# Mutating a minibinder against a Paenibacillus MarR regulator

The target was a MarR-family DNA-binding transcriptional regulator from Paenibacillus.

Target sequence: MQEQGLHASTEIEKWTRLAMRRWISEITGRLKHGLPIQQYYLLESLRANGTMRCSELADTLQITLPAVTNLANKLVAGGYAERAYNETDRRVVMVTITQKGLGALGELDEKAAELVAWFWQGLEPGETAELTRLLRKAVEYRTVVDRD

Starting binder: SSFFDDFALLTRLALALDLDDDEDLAADILHNHFRRRGGGDVERRAREALRALEARDYDRAFDIISSRAR

Here is the predicted structure of the unmutated complex.
Amino acid sequence: MQEQGLHASTEIEKWTRLAMRRWISEITGRLKHGLPIQQYYLLESLRANGTMRCSELADTLQITLPAVTNLANKLVAGGYAERAYNETDRRVVMVTITQKGLGALGELDEKAAELVAWFWQGLEPGETAELTRLLRKAVEYRTVVDRD
Amino acid sequence: SSFFDDFALLTRLALALDLDDDEDLAADILHNHFRRRGGGDVERRAREALRALEARDYDRAFDIISSRAR
Repeated sequence: MQEQGLHASTEIEKWTRLAMRRWISEITGRLKHGLPIQQYYLLESLRANGTMRCSELADTLQITLPAVTNLANKLVAGGYAERAYNETDRRVVMVTITQKGLGALGELDEKAAELVAWFWQGLEPGETAELTRLLRKAVEYRTVVDRD
Repeated sequence: SSFFDDFALLTRLALALDLDDDEDLAADILHNHFRRRGGGDVERRAREALRALEARDYDRAFDIISSRAR
């Protein structure tokens, strides 16, 4: 609200946008992957949430049900995921991640971690630690209103 | 939504287009995003964002996906 607060916000926005552009450029140019990346987004949802219905995946991934079905079919065909059914209602098709799918995510996690380390390599260890604290503080900050 | 949510969305869109070469999926993601945000003009906003992404104009793409129509 104060002019100094607006100036600080402008500087943070400037550097955040520059970092965003650099990150997107580097990740699209350097990330090594064994599957199309959008299939990894589906696998990650399964790792995080367990067995899911395709309708739940569509909501989580913010895409249409046909798009989820297409991604899931490819993952099942490759052995990265498998179908299951709801015992109470067999018309409901569930999807769960396999050990092969968990392995693929682990390999991507390792490649992403290497890229992240490369991206920040210009920082001294103390600076990296401080950046981590500040980013965590910014991401995890919550108010009573936001939680209630 | 937050800045971090919009940043994550932009990253996902760039990956869909640049790594997966999947314009149809990127368009689907954009249409769902603007539909949930409201304000109308879903098709136009999605096309404008997609063009910005294809041109690798990430600042413009971010402004479009983070904006509120009306």

Every structure and binding outcome here was computed, and nothing was measured.

## Step 1: L25→I

Binder L25, in helix 2, lay against target Q38 and I63. With isoleucine, the design was a better predicted binder and became the current lead. I25 kept Q38 and exchanged I63 for target L71, suggesting that its branching suited this partly hydrophobic patch.

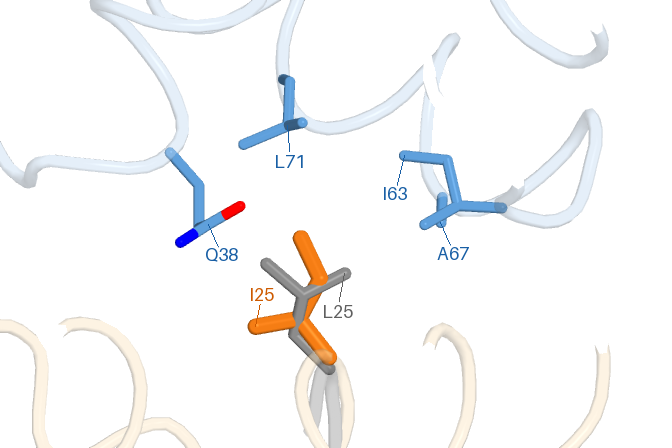
L25→I near target Q38, I63, A67 and L71, with the old side chain gray, the new one orange and target residues blue. Throughout, dashed lines are the polar contacts of just the one model drawn; a bond that most other predictions lack is treated as absent in the text.

## Step 2: R12→M

In helix 1, binder R12 rested on target Y41 and hydrogen-bonded to Q38 and the L61 backbone. Methionine was far inferior by the score. No reliable binding pose emerged, probably because methionine cannot supply arginine's hydrogen-bond donors.

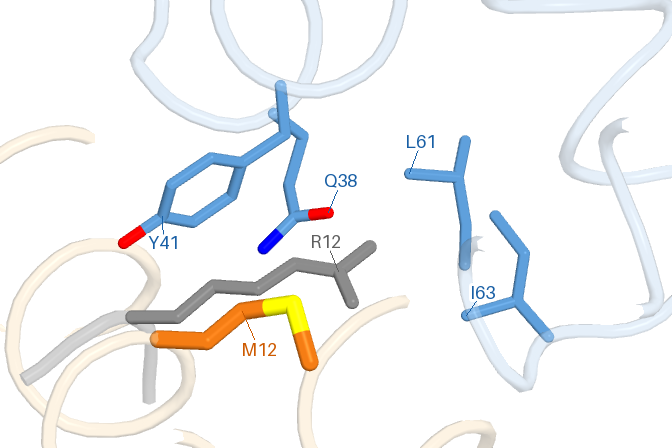
R12→M beside target Q38, Y41, L61 and I63.

## Step 3: A16→I

Binder A16 in helix 1 touched target Q38. The predicted effect of isoleucine was negative. I16 still met Q38, but binder L19 lost target H33, and binder D28 lost its packing and a hydrogen bond with target T64. The added bulk may have shifted the binder.

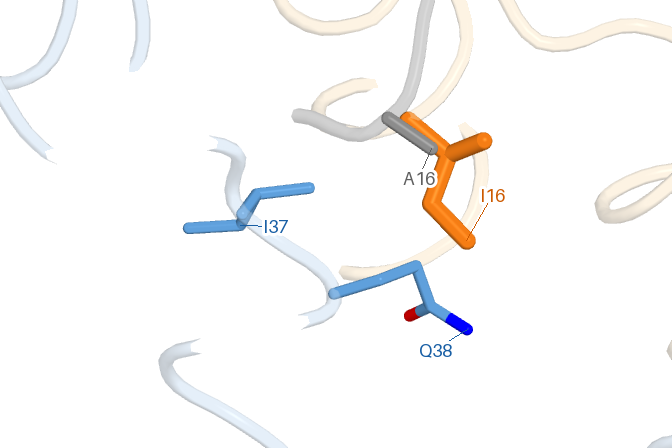
A16→I beside target I37 and Q38.

## Step 4: R36→Y/F62→S

Binder R36 in helix 2 grazed target Q62, while binder F62 in helix 4 covered target R17 and M20. The double mutant was a much poorer predicted binder. Its placement was uncertain. Losing the phenyl ring could have exposed a hydrophobic patch, but neither mutation was tested alone.

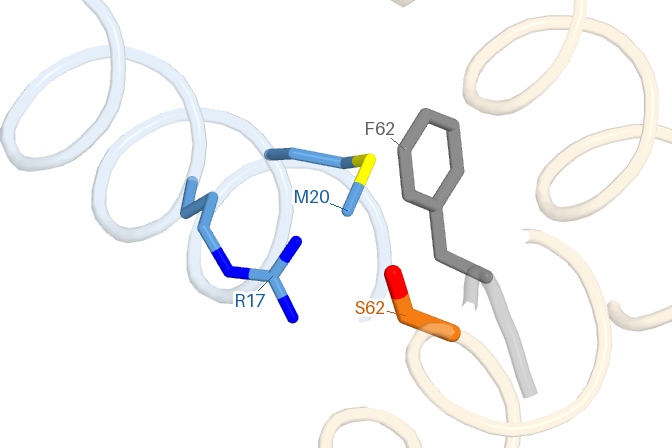
F62→S beside target R17 and M20.

## Step 5: R12→W

Tryptophan replaced the binder arginine that linked target Q38, Y41 and L61. The predicted effect was strongly negative, with no convincing pose. Like methionine, tryptophan offers ample packing surface, so the site probably needed arginine's reach and multiple hydrogen bonds.

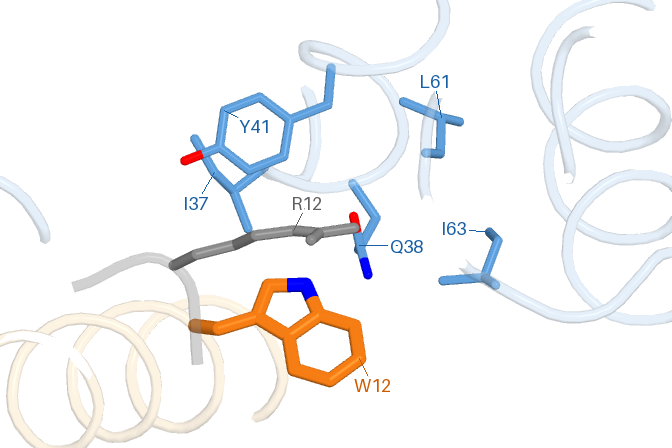
R12→W among target I37, Q38, Y41, L61 and I63.

## Step 6: I29→L

Binder I29 in helix 2 sat against target I63. By the score, leucine was far inferior to the current lead. L29 kept I63 and added target Q62, while binder L19 lost target H33. These small changes did not explain so large a drop.

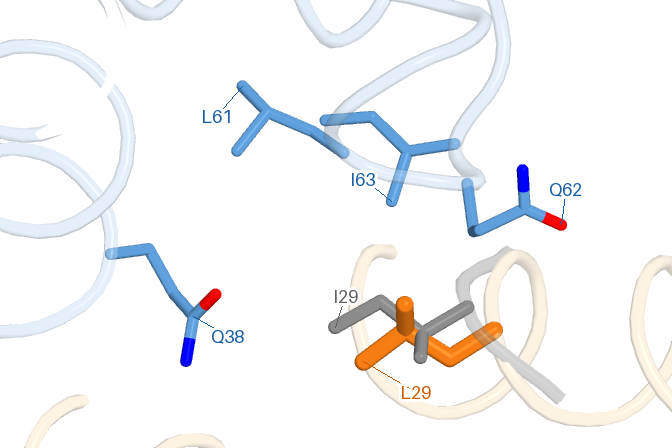
I29→L near target Q38, L61, Q62 and I63.

## Step 7: T11→V

Binder T11 in helix 1 only brushed target W23 and I24. Valine made a much poorer predicted binder. V11 grazed target M20 instead, and binder F7, L10 and D18 lost target W23, I24 and T28, respectively. Binder A14 gained target I24 and binder Y58 gained target R21, but binder D63 approached the similarly charged target E13. Replacing a hydroxyl with a methyl seemed to have reseated helix 1.

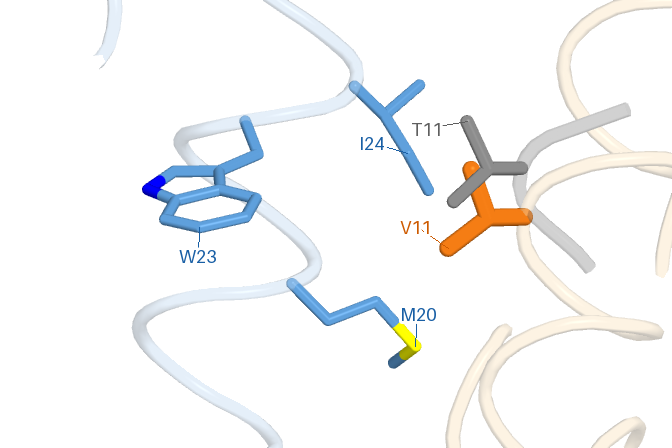
T11→V near target M20, W23 and I24.

## Step 8: D20→E/N32→E

Binder D20 in helix 1 touched target P36 and I37 and hydrogen-bonded to the backbone of I37 and Q38. Binder N32 in helix 2 lay against target Q62 and bonded to its backbone. Together, the mutations had a negative predicted effect.

E20 made no lasting target contact, and E32 touched Q62 and I63 without the hydrogen bond. Binder R12 gained packing on Q38, but binder A16, L19 and D28 lost Q38, I37 and I63, respectively. The longer side chains may have overshot their backbone partners, though their separate effects were unknown.

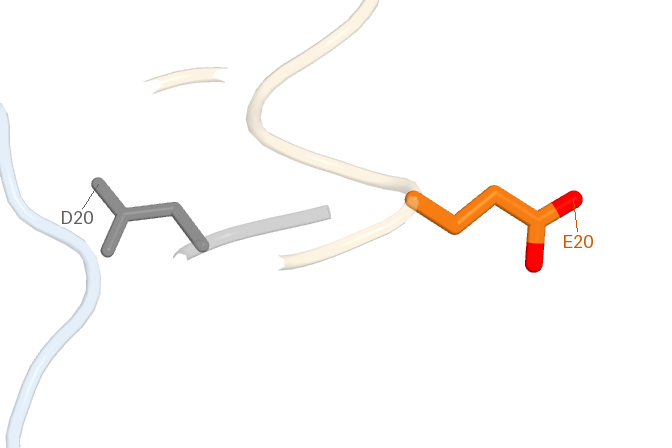
D20→E with the old binder overlaid on the new pose and no target residue near enough to draw.

## Step 9: D20→W

This mutation put tryptophan where binder D20 met the target backbone at I37 and Q38. The design was far inferior by the score and had no dependable pose. Since glutamate had also lost these bonds, the site probably favored a short hydrogen-bond acceptor.

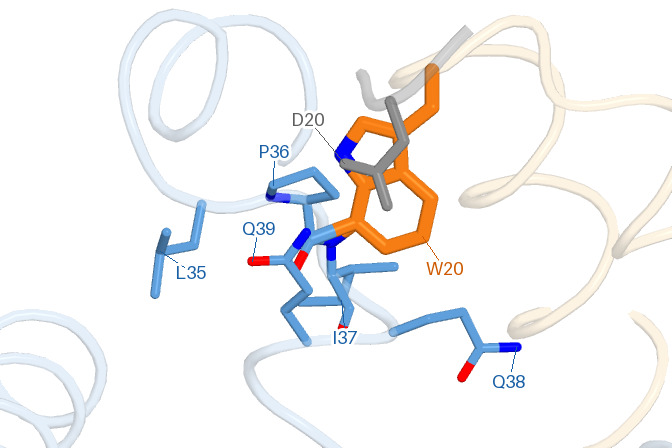
D20→W beside target L35, P36, I37, Q38 and Q39.

## Step 10: S67→F

Binder S67, in a loop near the C-terminus, had no persistent target contact. The predicted effect of phenylalanine was roughly neutral, and the current lead stayed. F67 also lacked a steady partner, which probably explained the result, although binder R68 came near the likewise positive target R17.

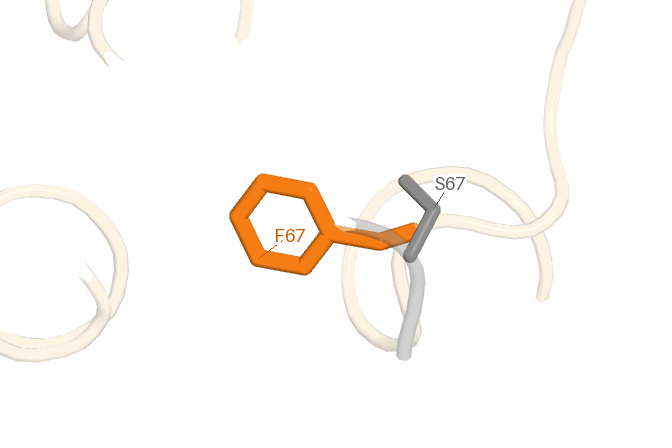
S67→F, with no target residue close enough to show.

## Step 11: F3→L/N32→T

Binder F3 in helix 1 touched target T16, and binder N32 packed and hydrogen-bonded at target Q62. The pair was superior by the score and was carried forward as the current lead.

L3 had no stable target contact. T32 gave up the hydrogen bond and lay against target Q62 and I63, while binder I25 lost target L71 and binder D28 lost I63. Compact threonine may have fitted this loop well, but the contacts did not clearly explain the gain, and neither mutation could be credited alone.

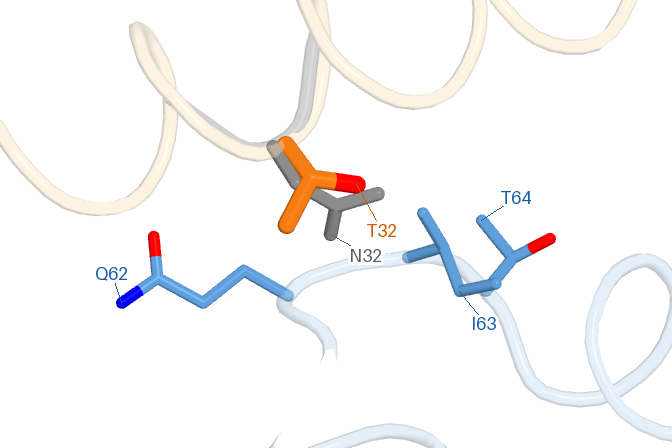
N32→T beside target Q62, I63 and T64.

## Step 12: A16→R/R36→K

Binder A16 adjoined target Q38, and binder R36 now formed a salt bridge with target D59 while touching Q62. A much poorer predicted binder resulted. It could not be placed with confidence. Crowding at position 16 would agree with the isoleucine result, but shorter lysine might also have missed the salt bridge.

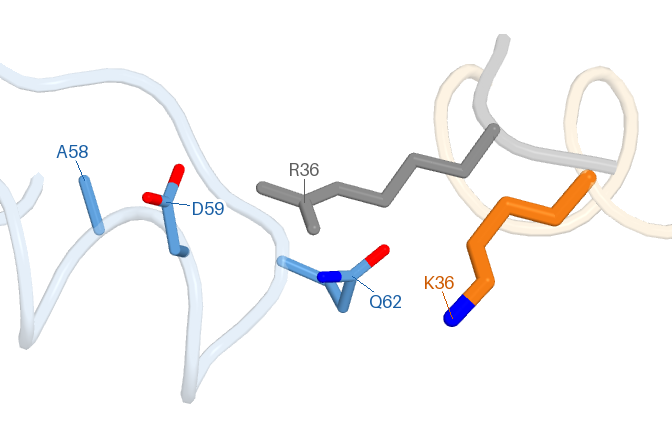
R36→K near target A58, D59 and Q62.

## Step 13: I29→F

Phenylalanine replaced binder I29 at its contact with target I63. The predicted effect was strongly negative, and no trustworthy pose remained. With leucine also faring badly, the site seemed to need isoleucine's shape as well as its hydrophobicity.

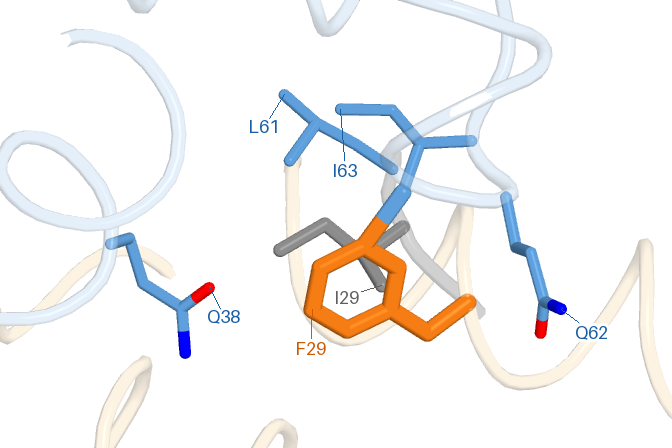
I29→F near target Q38, L61, Q62 and I63.

## Step 14: L15→T

Binder L15 in helix 1 nestled against target I27, T28 and I37. Threonine gave a better predicted binder, which became the current lead. T15 kept only I37 from that group but added a hydrogen bond to target Q38, while binder L19 lost target L31. The new bond plausibly outweighed the lost packing.

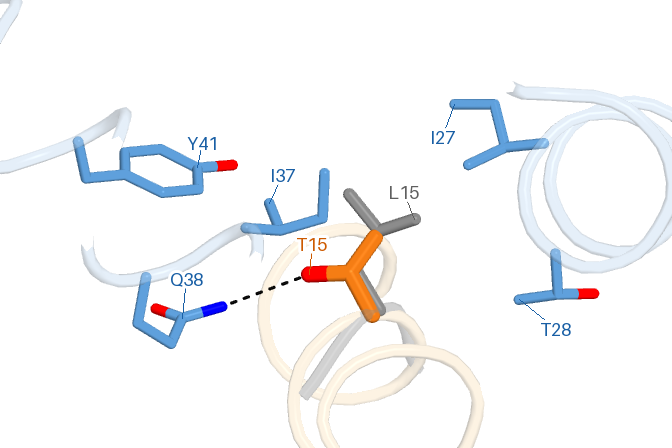
L15→T among target I27, T28, I37, Q38 and Y41.

## Step 15: T15→L/A16→H

Binder T15 touched target I37 and bonded to Q38, which binder A16 also contacted. The double mutant was far inferior by the score. It had no credible pose. The previous lead had docked with L15 and differed from this design only at position 16, which implicated histidine, probably through crowding.

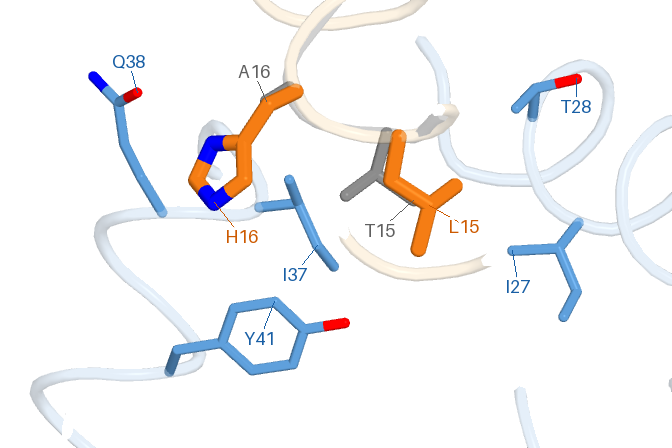
T15→L/A16→H near target I27, T28, I37, Q38 and Y41.

## Step 16: L10→F

Binder L10 in helix 1 fitted against target M20 and I24. Phenylalanine had a large negative predicted effect. The pose became unreliable, perhaps because the rigid ring was too big for the space.

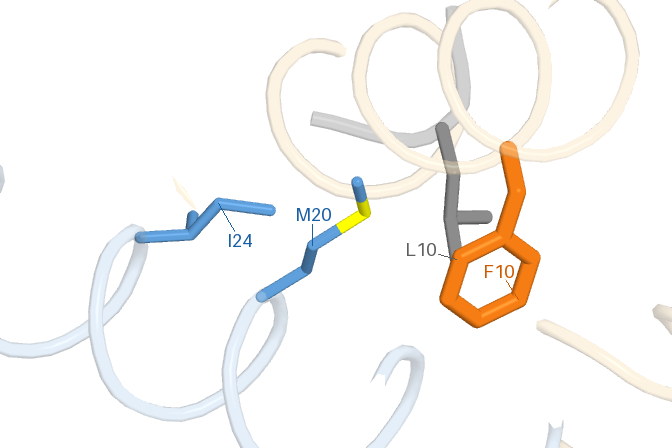
L10→F beside target M20 and I24.

## Step 17: F4→Y

Near the start of helix 1, binder F4 rested on target A138. Tyrosine produced a much poorer predicted binder. Y4 held no steady contact, and binder T15 and D20 both lost hydrogen bonds to target Q38. The added hydroxyl may have suited this nonpolar spot poorly and disturbed the whole helix.

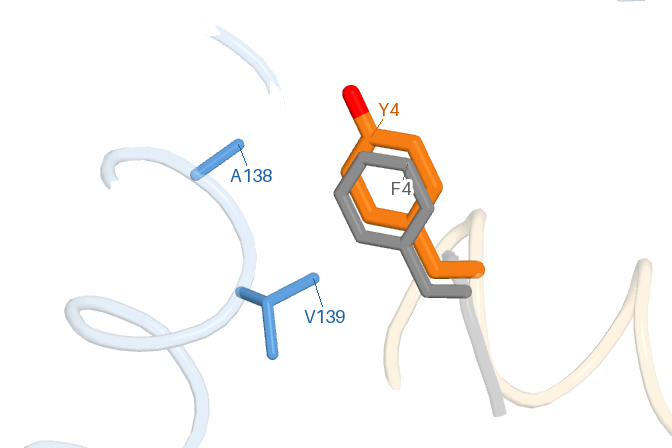
F4→Y beside target A138 and V139.

## The resulting design and what the target favors

The best design carried F3→L/L15→T/L25→I/N32→T. It was a far better predicted binder than the starting design, with a confidently modelled interface.

Final binder: SSLFDDFALLTRLATALDLDDDEDIAADILHTHFRRRGGGDVERRAREALRALEARDYDRAFDIISSRAR

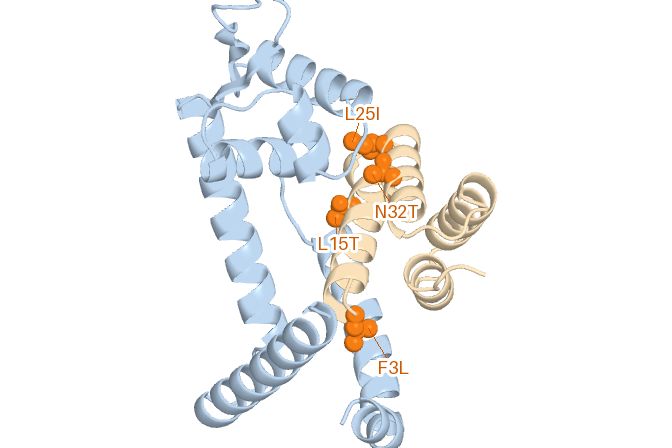
The final complex, with the target pale blue, the binder pale orange and side chains that differ from the start shown as orange spheres.

The predictions favored a precise polar network around target Q38. Binder position 12 preferred arginine, which also reached the target L61 backbone. Position 20 preferred short aspartate against the I37 and Q38 backbone, position 15 preferred threonine to leucine, and position 16 did best as small alanine.

Hydrophobic sites favored particular shapes: binder F4 on target A138, L10 on M20 and I24, I25 beside Q38 and L71, and I29 on I63. Binder T11 was worth keeping despite its light contact, while T32 was supported only together with L3.

Other modelled contacts were not tested individually. Binder F7 and F62 shared target M20, and binder D28 hydrogen-bonded to target T64. Binder R36 paired with target D59, while binder D59 and D63 met target R17, with binder D59 also reaching R21.

The predictions argued against bulk at binder position 16, aromatic rings at 10, 12, 20 and 29, and a hydroxyl at 4. Even conservative swaps could be costly, and an aromatic residue away from the interface brought no predicted gain.